Editing an antibody Fv against the cyclin-dependent kinases regulatory subunit

A loop aspartate stood out on the target, the cyclin-dependent kinases regulatory subunit, drawing hydrogen bonds from the starting antibody's heavy-chain CDR-H1 and CDR-H3. All structures and outcomes here were computed, and none was measured.

Target: MAHKQIYYSDKYFDEYYEYRHVMLPRELSKQVPKTHLMSEEEWRRLGVQQSLGWVHYMIHEPEPHILLFRRPLPKDQQK

Starting design: VH: QVQLQQSGPELVKPGASVKISCKASGYIFILSSMSWVKQRPGEGPEWIGRIFPLLGITSSTGKFKDKATLTADKSSNTAYIHLSSLTSEDSAVYFCARPLDSQGFAYWGQGTTLTVSS VL: DIQMTQSPASLSASVGEAVTITCRLSENVYNRLAWYQQKQGKSPQLLVYRASSLAEGVPSRFSGSGSGTQFSLKINSLQPEDFGTYYCQHYYRNSSTFGGGTKLEIK

Computed backbone of the complex, before any changes:
């Protein structure tokens, strides 16, 4: 077992979204669907804890235990 | 212990290219950004850009967009800056640095001196 | 681009005095503002992050304040080891800029 906890990355941004990666421990990563993007209920059941609005928007095929999330920026911070 | 170990000094001729490395340890490399900073003698630091190693996503100032290319090797926990078409204006110390939990740059490499001399 | 104006450019003060360095920005950086000390020939050292939080190991004589577009670093009771150059930095979102610097000389 490489690690036992969920790790959350620094955020990065484009004009409309903020992005975050979430790294799952090996045992939890086995529960990640390979065929669809997870709903909020699904990734919260895995133990991922973050504020509202985050969307699992892409499957990172080479490292599926790393979840890719994005969320719209507040309108007053969009350019 | 977070450590950023940079490659050694470089002496190069104008028009050449150089690649400076920054080997990271003591943290999960792909979950943090890595920034590069230029500092000419007698001048303040100048932020070049940063990379998020997982997807290779970069951002940089327009000044360095055609001068510097940032890459990372996830298997060796090493970030790189590639500087092209070197001139004397590129002579500087180059630092890698990373934030602490999306804060200011808490960790810095030792710096790599680049000298561009004809 | 977020413009940063750091002042003064140089400052001379005696041991035991207090000094204040300011940094003004053209836009709100939502407190993503840091202060650094740099000794000649060395890497910058983080003093303050998020405008007012002291970095680990930094003496309490250093303090940061401000919000919005104007920020200050104050050094109470200057010590001989405080000479050097000080920089403010924003790190808001995908970009960063350093201020022009303040060279602090101890009389």
């Amino acid at each position: 077992m490489a690690h036992k906890q969920i790790y959350y990355s620094d955020k990065y941004f484009d004009e409309y979204y903020e992005y975050r990666h979430v790294m799952l421990p090996r045992e939890l990563s086995k529960q990640v669907p390979k065929t669809h993007l997870m709903s909020e209920e699904e990734w919260r059941r895995l133990g991922v804890q973050q504020s509202l609005g985050w969307v699992h928007y892409m499957i990172h095929e080479p490292e599926p235990h790393i979840l890719l999330f994005r969320r719209p920026l507040p309108k007053d911070q969009q350019k | 212990q977070v450590q950023l170990q940079q490659s050694g000094p470089e002496l190069v001729k104008p028009g050449a290219s150089v690649k400076i490395s920054c080997k990271a340890s003591g943290y999960i490399f792909i979950l943090s950004s890595m920034s590069w900073v230029k500092q000419r003698p007698g001048e303040g630091p100048e932020w070049i850009g940063r990379i998020f190693p997982l997807l290779g996503i970069t951002s940089s100032t327009g000044k360095f967009k055609d001068k510097a290319t940032l890459t990372a090797d996830k298997s060796s926990n090493t970030a790189y800056i590639h500087l092209s078409s070197l001139t004397s204006e590129d002579s500087a110390v180059y630092f890698c640095a990373r934030p602490l939990d999306s804060q200011g740059f808490a960790y810095w490499g030792q710096g790599t001196t680049l000298t561009v001399s004809s | 681009d977020i413009q940063m104006t750091q002042s003064p450019a140089s400052l001379s003060a005696s041991v035991g005095e207090a000094v204040t360095i300011t940094c003004r920005l053209s836009e709100n950086v939502y407190n993503r503002l840091a202060w650094y000390q740099q000794k000649q020939g060395k890497s910058p050292q983080l003093l303050v992050y998020r405008a007012s939080s002291l970095a680990e190991g930094v003496p309490s004589r250093f303090s940061g304040s401000g919000s919005g577009t104007q920020f200050s670093l104050k050094i109470n009771s200057l010590q001989p080891e405080d000479f050097g150059t000080y920089y403010c930095q924003h790190y808001y979102r995908n970009s960063s800029t350093f201020g022009g610097g303040t060279k602090l000389e101890i009389k």

With each chain numbered sequentially, that aspartate was Asp10. Around it, the heavy chain covered target Tyr7, Tyr12, His21, Met23 and Ile66, while the light chain met target Phe13 and Gln77.

Heavy-chain isoleucine 28 to threonine, leucine 31 to valine and leucine 55 to isoleucine, with light-chain tyrosine 30 to arginine, were flagged as probably looser than the start in prediction. Both smaller CDR-H1 side chains lost target Met23, and heavy-chain Ser32 lost its hydrogen bond to target Asp10. The start remained the working design.

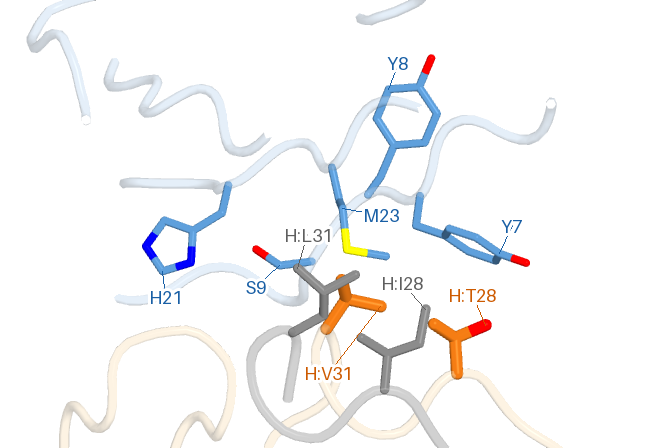
Heavy-chain leucine 31 to valine and isoleucine 28 to threonine (old gray, new orange) beside target Tyr7, Ser9 and Met23 (blue). Each close-up shows one of several predicted models, with close polar atoms joined by dashes; a bond that most other predictions lack is treated as absent in the text.

Incorporating heavy-chain isoleucine 28 to valine and leucine 55 to valine was predicted to reduce affinity. Position 28 again lost target Met23, suggesting that length mattered. Position 55 moved from target His60 to His21, and heavy-chain Lys74 lost its salt bridge to target Glu63.

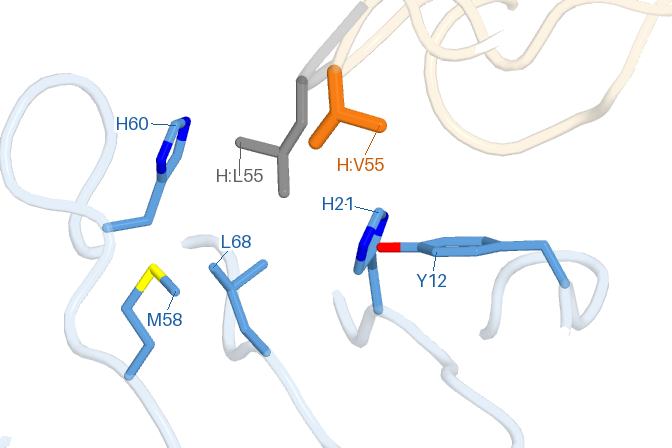
Heavy-chain leucine 55 to valine near target His21 and His60.

The variant with heavy-chain leucine 100 to lysine and light-chain tyrosine 92 to phenylalanine was, as modelled, seemingly a stronger binder, and became the working design. Neither position engaged the target firmly before or after, so direct contacts did not explain this. Elsewhere, the backbone of heavy-chain Ile30 gained a hydrogen bond to target His21.

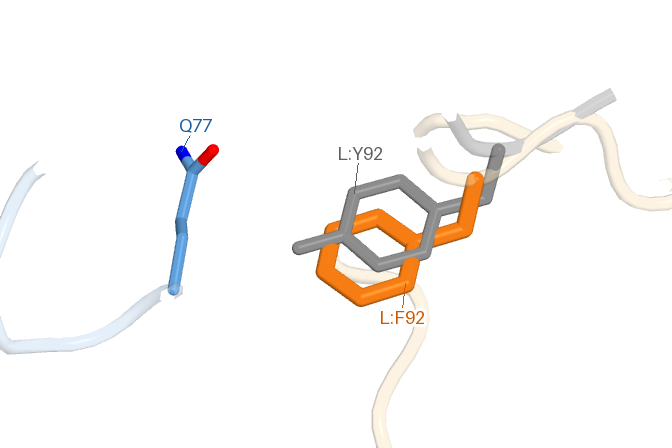
Light-chain tyrosine 92 to phenylalanine beside target Gln77.

My reading of the prediction was that heavy-chain isoleucine 30 to lysine and serine 32 to aspartate, with light-chain arginine 93 to lysine and asparagine 94 to phenylalanine, weakened binding. Asp32 brought a negative charge against target Asp10, which lost its backbone bonds from heavy-chain Leu31 and Ser33. Repulsion may have outweighed the salt bridge from the new Lys30 to target Glu63.

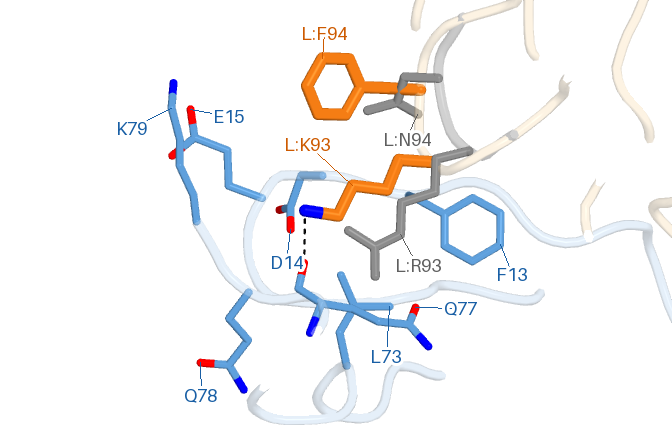
Light-chain arginine 93 to lysine and asparagine 94 to phenylalanine near target Phe13, Asp14 and Gln77.

Heavy-chain leucine 31 to asparagine, phenylalanine 52 to glycine and leucine 55 to serine, with light-chain tyrosine 30 to arginine, received the computed annotation strongly affinity-reducing. These positions gave up packing against target Tyr7, Ser9, Lys11, Tyr12 and Gln77, probably leaving too little nonpolar surface buried.

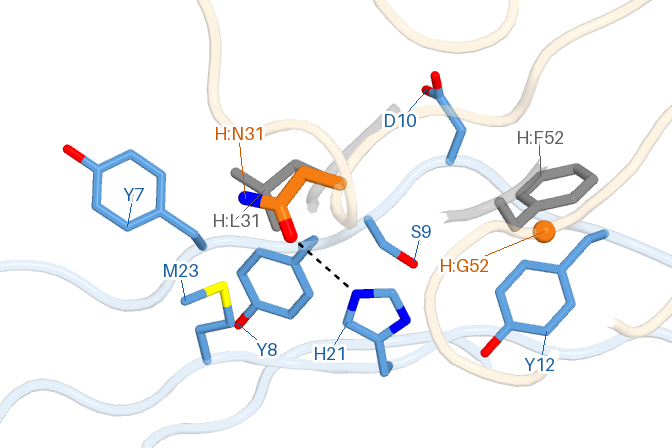
Heavy-chain leucine 31 to asparagine and phenylalanine 52 to glycine near target Tyr7, Tyr12 and His21.

Heavy-chain leucine 31 to glycine, serine 32 to asparagine and serine 102 to glycine, with light-chain tyrosine 30 to leucine, were flagged for much looser predicted binding. Without side chains, position 31 no longer covered target Tyr7 and Ser9, and position 102 let go of target Asp10 and Lys11. The glycines may also have slackened both loops.

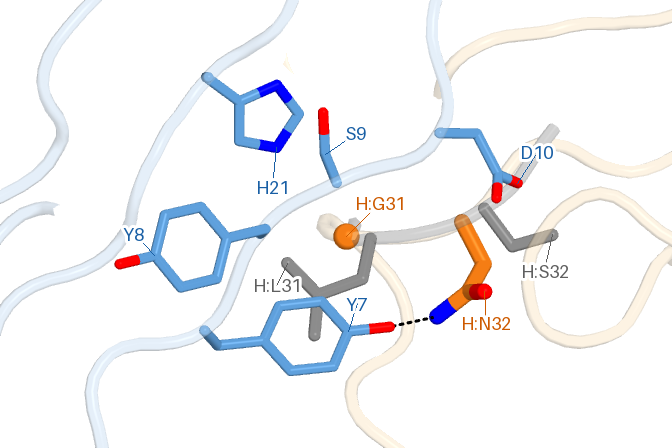
Heavy-chain leucine 31 to glycine and serine 32 to asparagine near target Tyr7 and Asp10.

Incorporating heavy-chain serine 102 to aspartate and light-chain asparagine 94 to serine was expected to leave affinity about the same. Ser94 traded target Phe13 for Glu15. Position 102 lost its bonds to target Asp10, but a salt bridge from heavy-chain Arg98 and a backbone bond from heavy-chain Asp101 replaced them, perhaps compensating. Neither edit was kept.

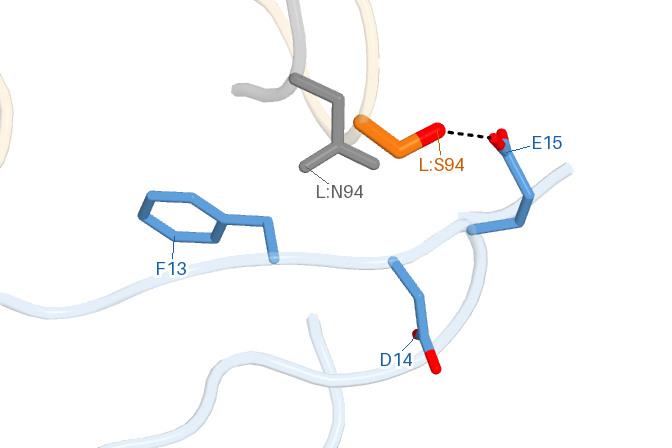
Light-chain asparagine 94 to serine near target Phe13 and Glu15.

The variant with light-chain tyrosine 30 to leucine and arginine 32 to serine, modelled on the target, seemed no different as a binder and was set aside. Leucine only grazed target Gln77, where tyrosine had packed, and position 32 had no lasting contact either way.

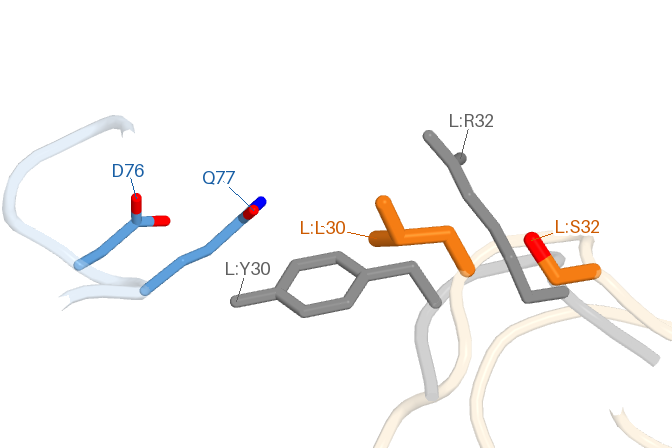
Light-chain tyrosine 30 to leucine and arginine 32 to serine near target Asp76 and Gln77.

My guess from the modelling was that heavy-chain serine 32 to valine and light-chain phenylalanine 92 to leucine weakened binding. Valine lacked the hydroxyl that had suited target Asp10, and that hydrogen bond disappeared. Leu92 lost a faint contact with target Gln77.

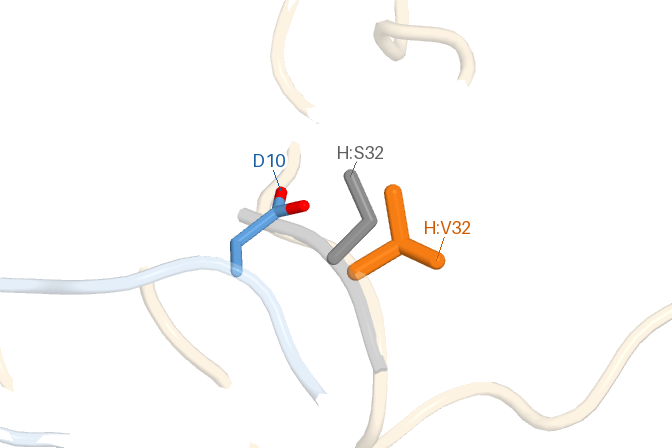
Heavy-chain serine 32 to valine beside target Asp10.

For heavy-chain leucine 31 to alanine, leucine 54 to arginine and isoleucine 57 to leucine, with light-chain asparagine 28 to isoleucine, the computed annotation was strongly affinity-reducing. The old leucines had covered target Tyr7, Ser9, His21 and Ile66, but the new complex was too uncertain for contacts to explain the drop.

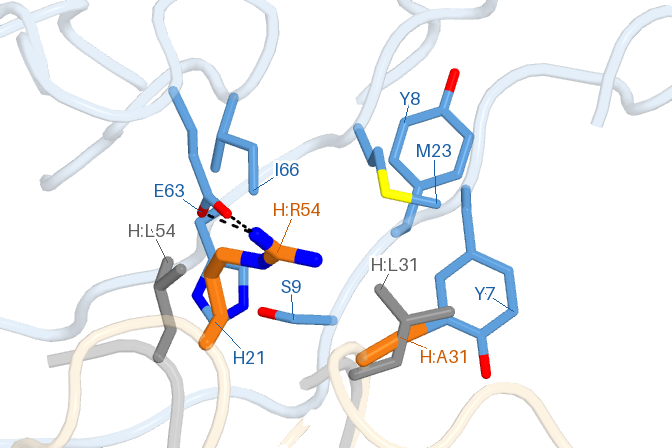
Heavy-chain leucine 54 to arginine and leucine 31 to alanine with target Tyr7, His21 and Ile66.

Heavy-chain isoleucine 28 to phenylalanine and phenylalanine 52 to leucine were flagged as probably indistinguishable from the working design in predicted binding, and were dropped. Phe28 kept target Tyr7 and Met23 and added His3, while Leu52 kept target Tyr12 but lost Lys11. Both positions apparently accepted other nonpolar shapes.

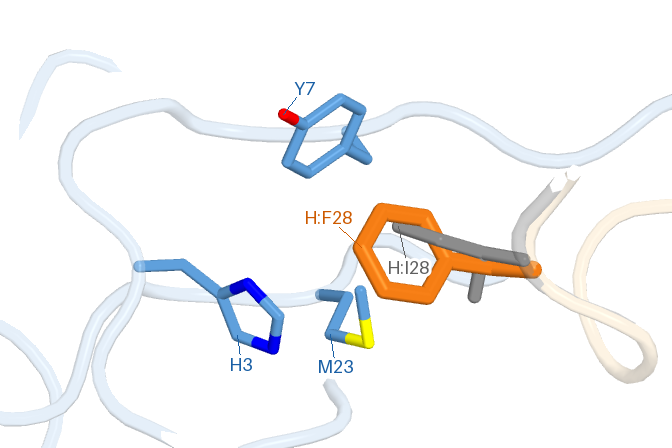
Heavy-chain isoleucine 28 to phenylalanine near target His3, Tyr7 and Met23.

Incorporating heavy-chain serine 32 to aspartate and light-chain arginine 93 to serine was predicted to reduce affinity sharply. Target Asp10 again faced a like charge and lost its backbone bonds from CDR-H1. The short Ser93 released target Gln77 and only brushed Phe13.

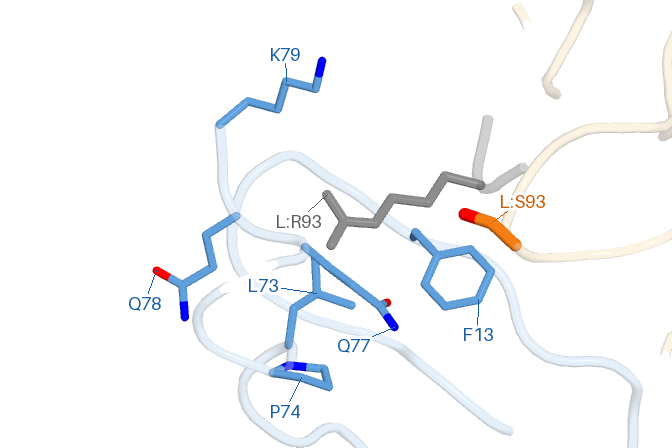
Light-chain arginine 93 to serine near target Phe13 and Gln77.

The variant with heavy-chain phenylalanine 52 to valine and light-chain arginine 93 to glutamine was, as modelled, seemingly a much stronger binder, and became the working design. Val52 still rested on target Tyr12, while Gln93 kept target Phe13 and the bond to the Gln77 backbone without arginine's charge. Smaller residues apparently sufficed, though the contacts did not explain so large a gain.

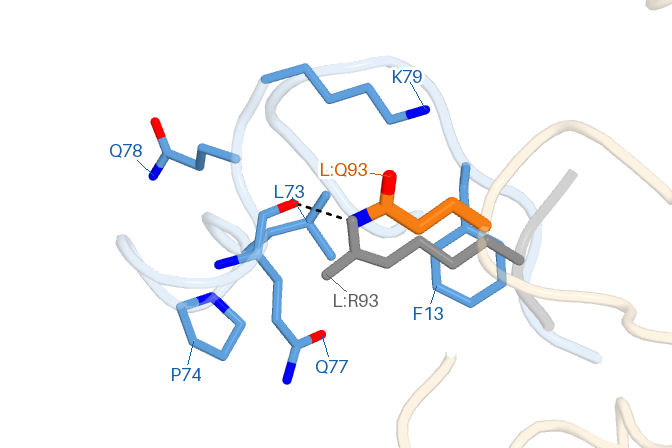
Light-chain arginine 93 to glutamine near target Phe13 and Gln77.

My reading was that heavy-chain methionine 34 to isoleucine, proline 99 to arginine and aspartate 101 to serine, with light-chain asparagine 94 to threonine, strengthened predicted binding. All were carried forward. Ser101 replaced a like charge beside target Asp10 with hydrogen bonds and also reached target Phe13, whose backbone Thr94 now bonded. Positions 34 and 99 made little or no contact. Relieved repulsion was a plausible cause, although no edit was isolated.

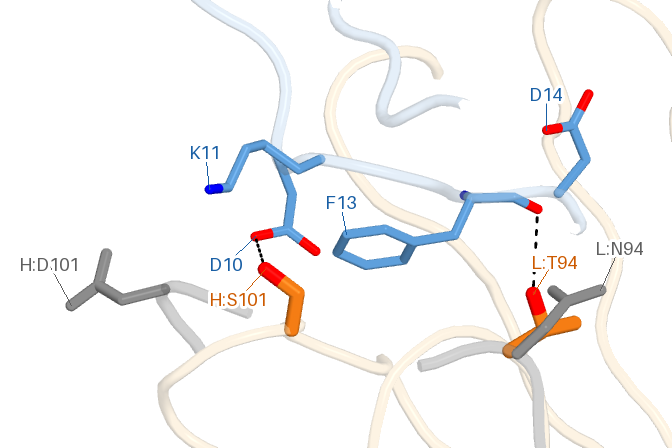
Heavy-chain aspartate 101 to serine and light-chain asparagine 94 to threonine near target Asp10 and Phe13, with the old binder overlaid on the new pose.

Heavy-chain serine 32 to valine, arginine 50 to aspartate and serine 102 to valine, with light-chain phenylalanine 92 to leucine, were annotated as roughly neutral for predicted affinity and not kept. Position 50 lost its bond to the backbone of target Phe13, and position 92 left target Gln77. Both serines by now only skimmed target Asp10, perhaps why Val32 was tolerated this time.

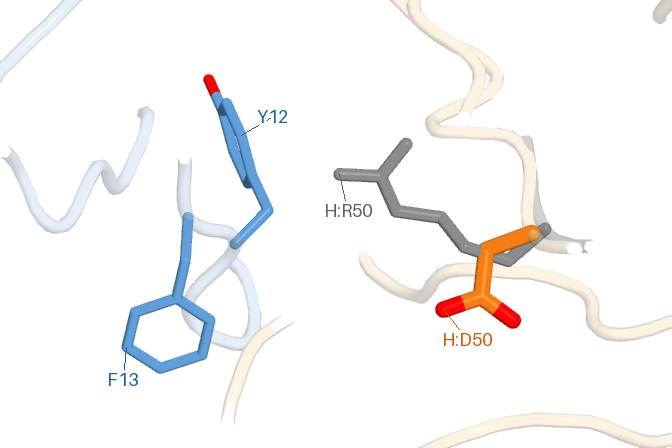
Heavy-chain arginine 50 to aspartate near target Tyr12 and Phe13.

Heavy-chain serine 32 to histidine and light-chain glutamine 93 to leucine were flagged for much looser predicted binding. His32 bonded target Asp10, but heavy-chain Leu31 came off target Tyr7 and Ser9, suggesting crowding. The nonpolar Leu93 kept target Phe13 but lost the bond to the Gln77 backbone.

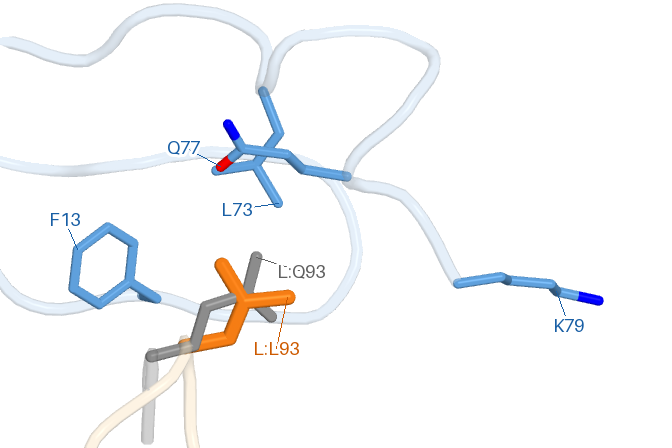
Light-chain glutamine 93 to leucine near target Phe13, Leu73 and Gln77.

Incorporating heavy-chain leucine 31 to phenylalanine, arginine 50 to isoleucine, leucine 54 to glutamine and serine 101 to aspartate was predicted to reduce affinity greatly. The bulkier Phe31 lost the backbone bond to target Asp10, while Asp101 restored the like charge there. Ile50 left target Phe13, and Gln54 left target Ile66.

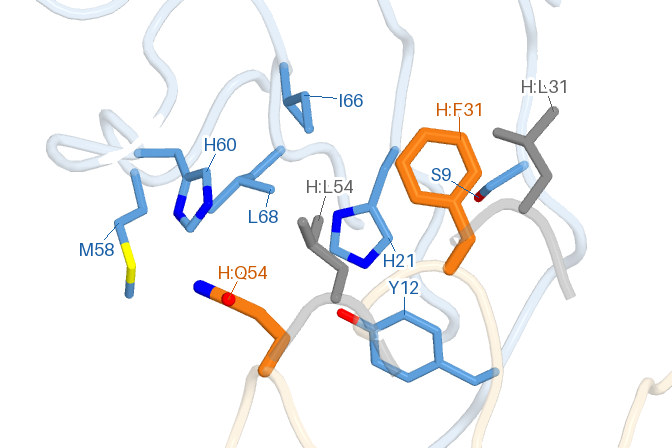
Heavy-chain leucine 31 to phenylalanine and leucine 54 to glutamine near target Ser9, His21 and Ile66.

The best design, predicted to bind far better than the start through a confidently modelled interface, carried heavy-chain Ile34, Val52, Arg99, Lys100 and Ser101 with light-chain Phe92, Gln93 and Thr94.

Final design: VH: QVQLQQSGPELVKPGASVKISCKASGYIFILSSISWVKQRPGEGPEWIGRIVPLLGITSSTGKFKDKATLTADKSSNTAYIHLSSLTSEDSAVYFCARRKSSQGFAYWGQGTTLTVSS VL: DIQMTQSPASLSASVGEAVTITCRLSENVYNRLAWYQQKQGKSPQLLVYRASSLAEGVPSRFSGSGSGTQFSLKINSLQPEDFGTYYCQHYFQTSSTFGGGTKLEIK

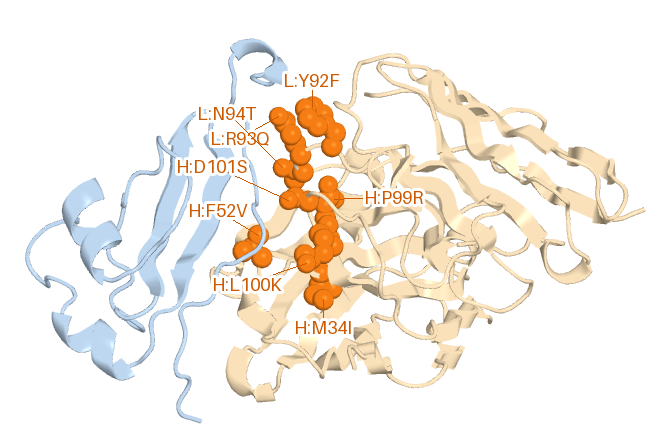
The final complex, with the target pale blue, the binder pale orange and side chains changed from the start as orange spheres.

The predictions favored meeting target Asp10 with backbone hydrogen bonds and a small neutral donor such as heavy-chain Ser101. Around it they favored nonpolar heavy-chain residues: Ile28 on target Tyr7, Leu31 on target Tyr7 and Ser9, Leu54 on target His21 and Ile66, and Val52 and Leu55 on target Tyr12. On the light chain they favored polar residues able to bond the target backbone, Gln93 to target Gln77 and Thr94 to target Phe13. They disfavored aspartate or larger residues at heavy-chain 32, aspartate at heavy-chain 101, glycine at contact positions, and serine or leucine at light-chain 93. Every variant replacing heavy-chain Leu31, Leu54 or Leu55 fared worse, always alongside other edits, so the predictions favored keeping those leucines.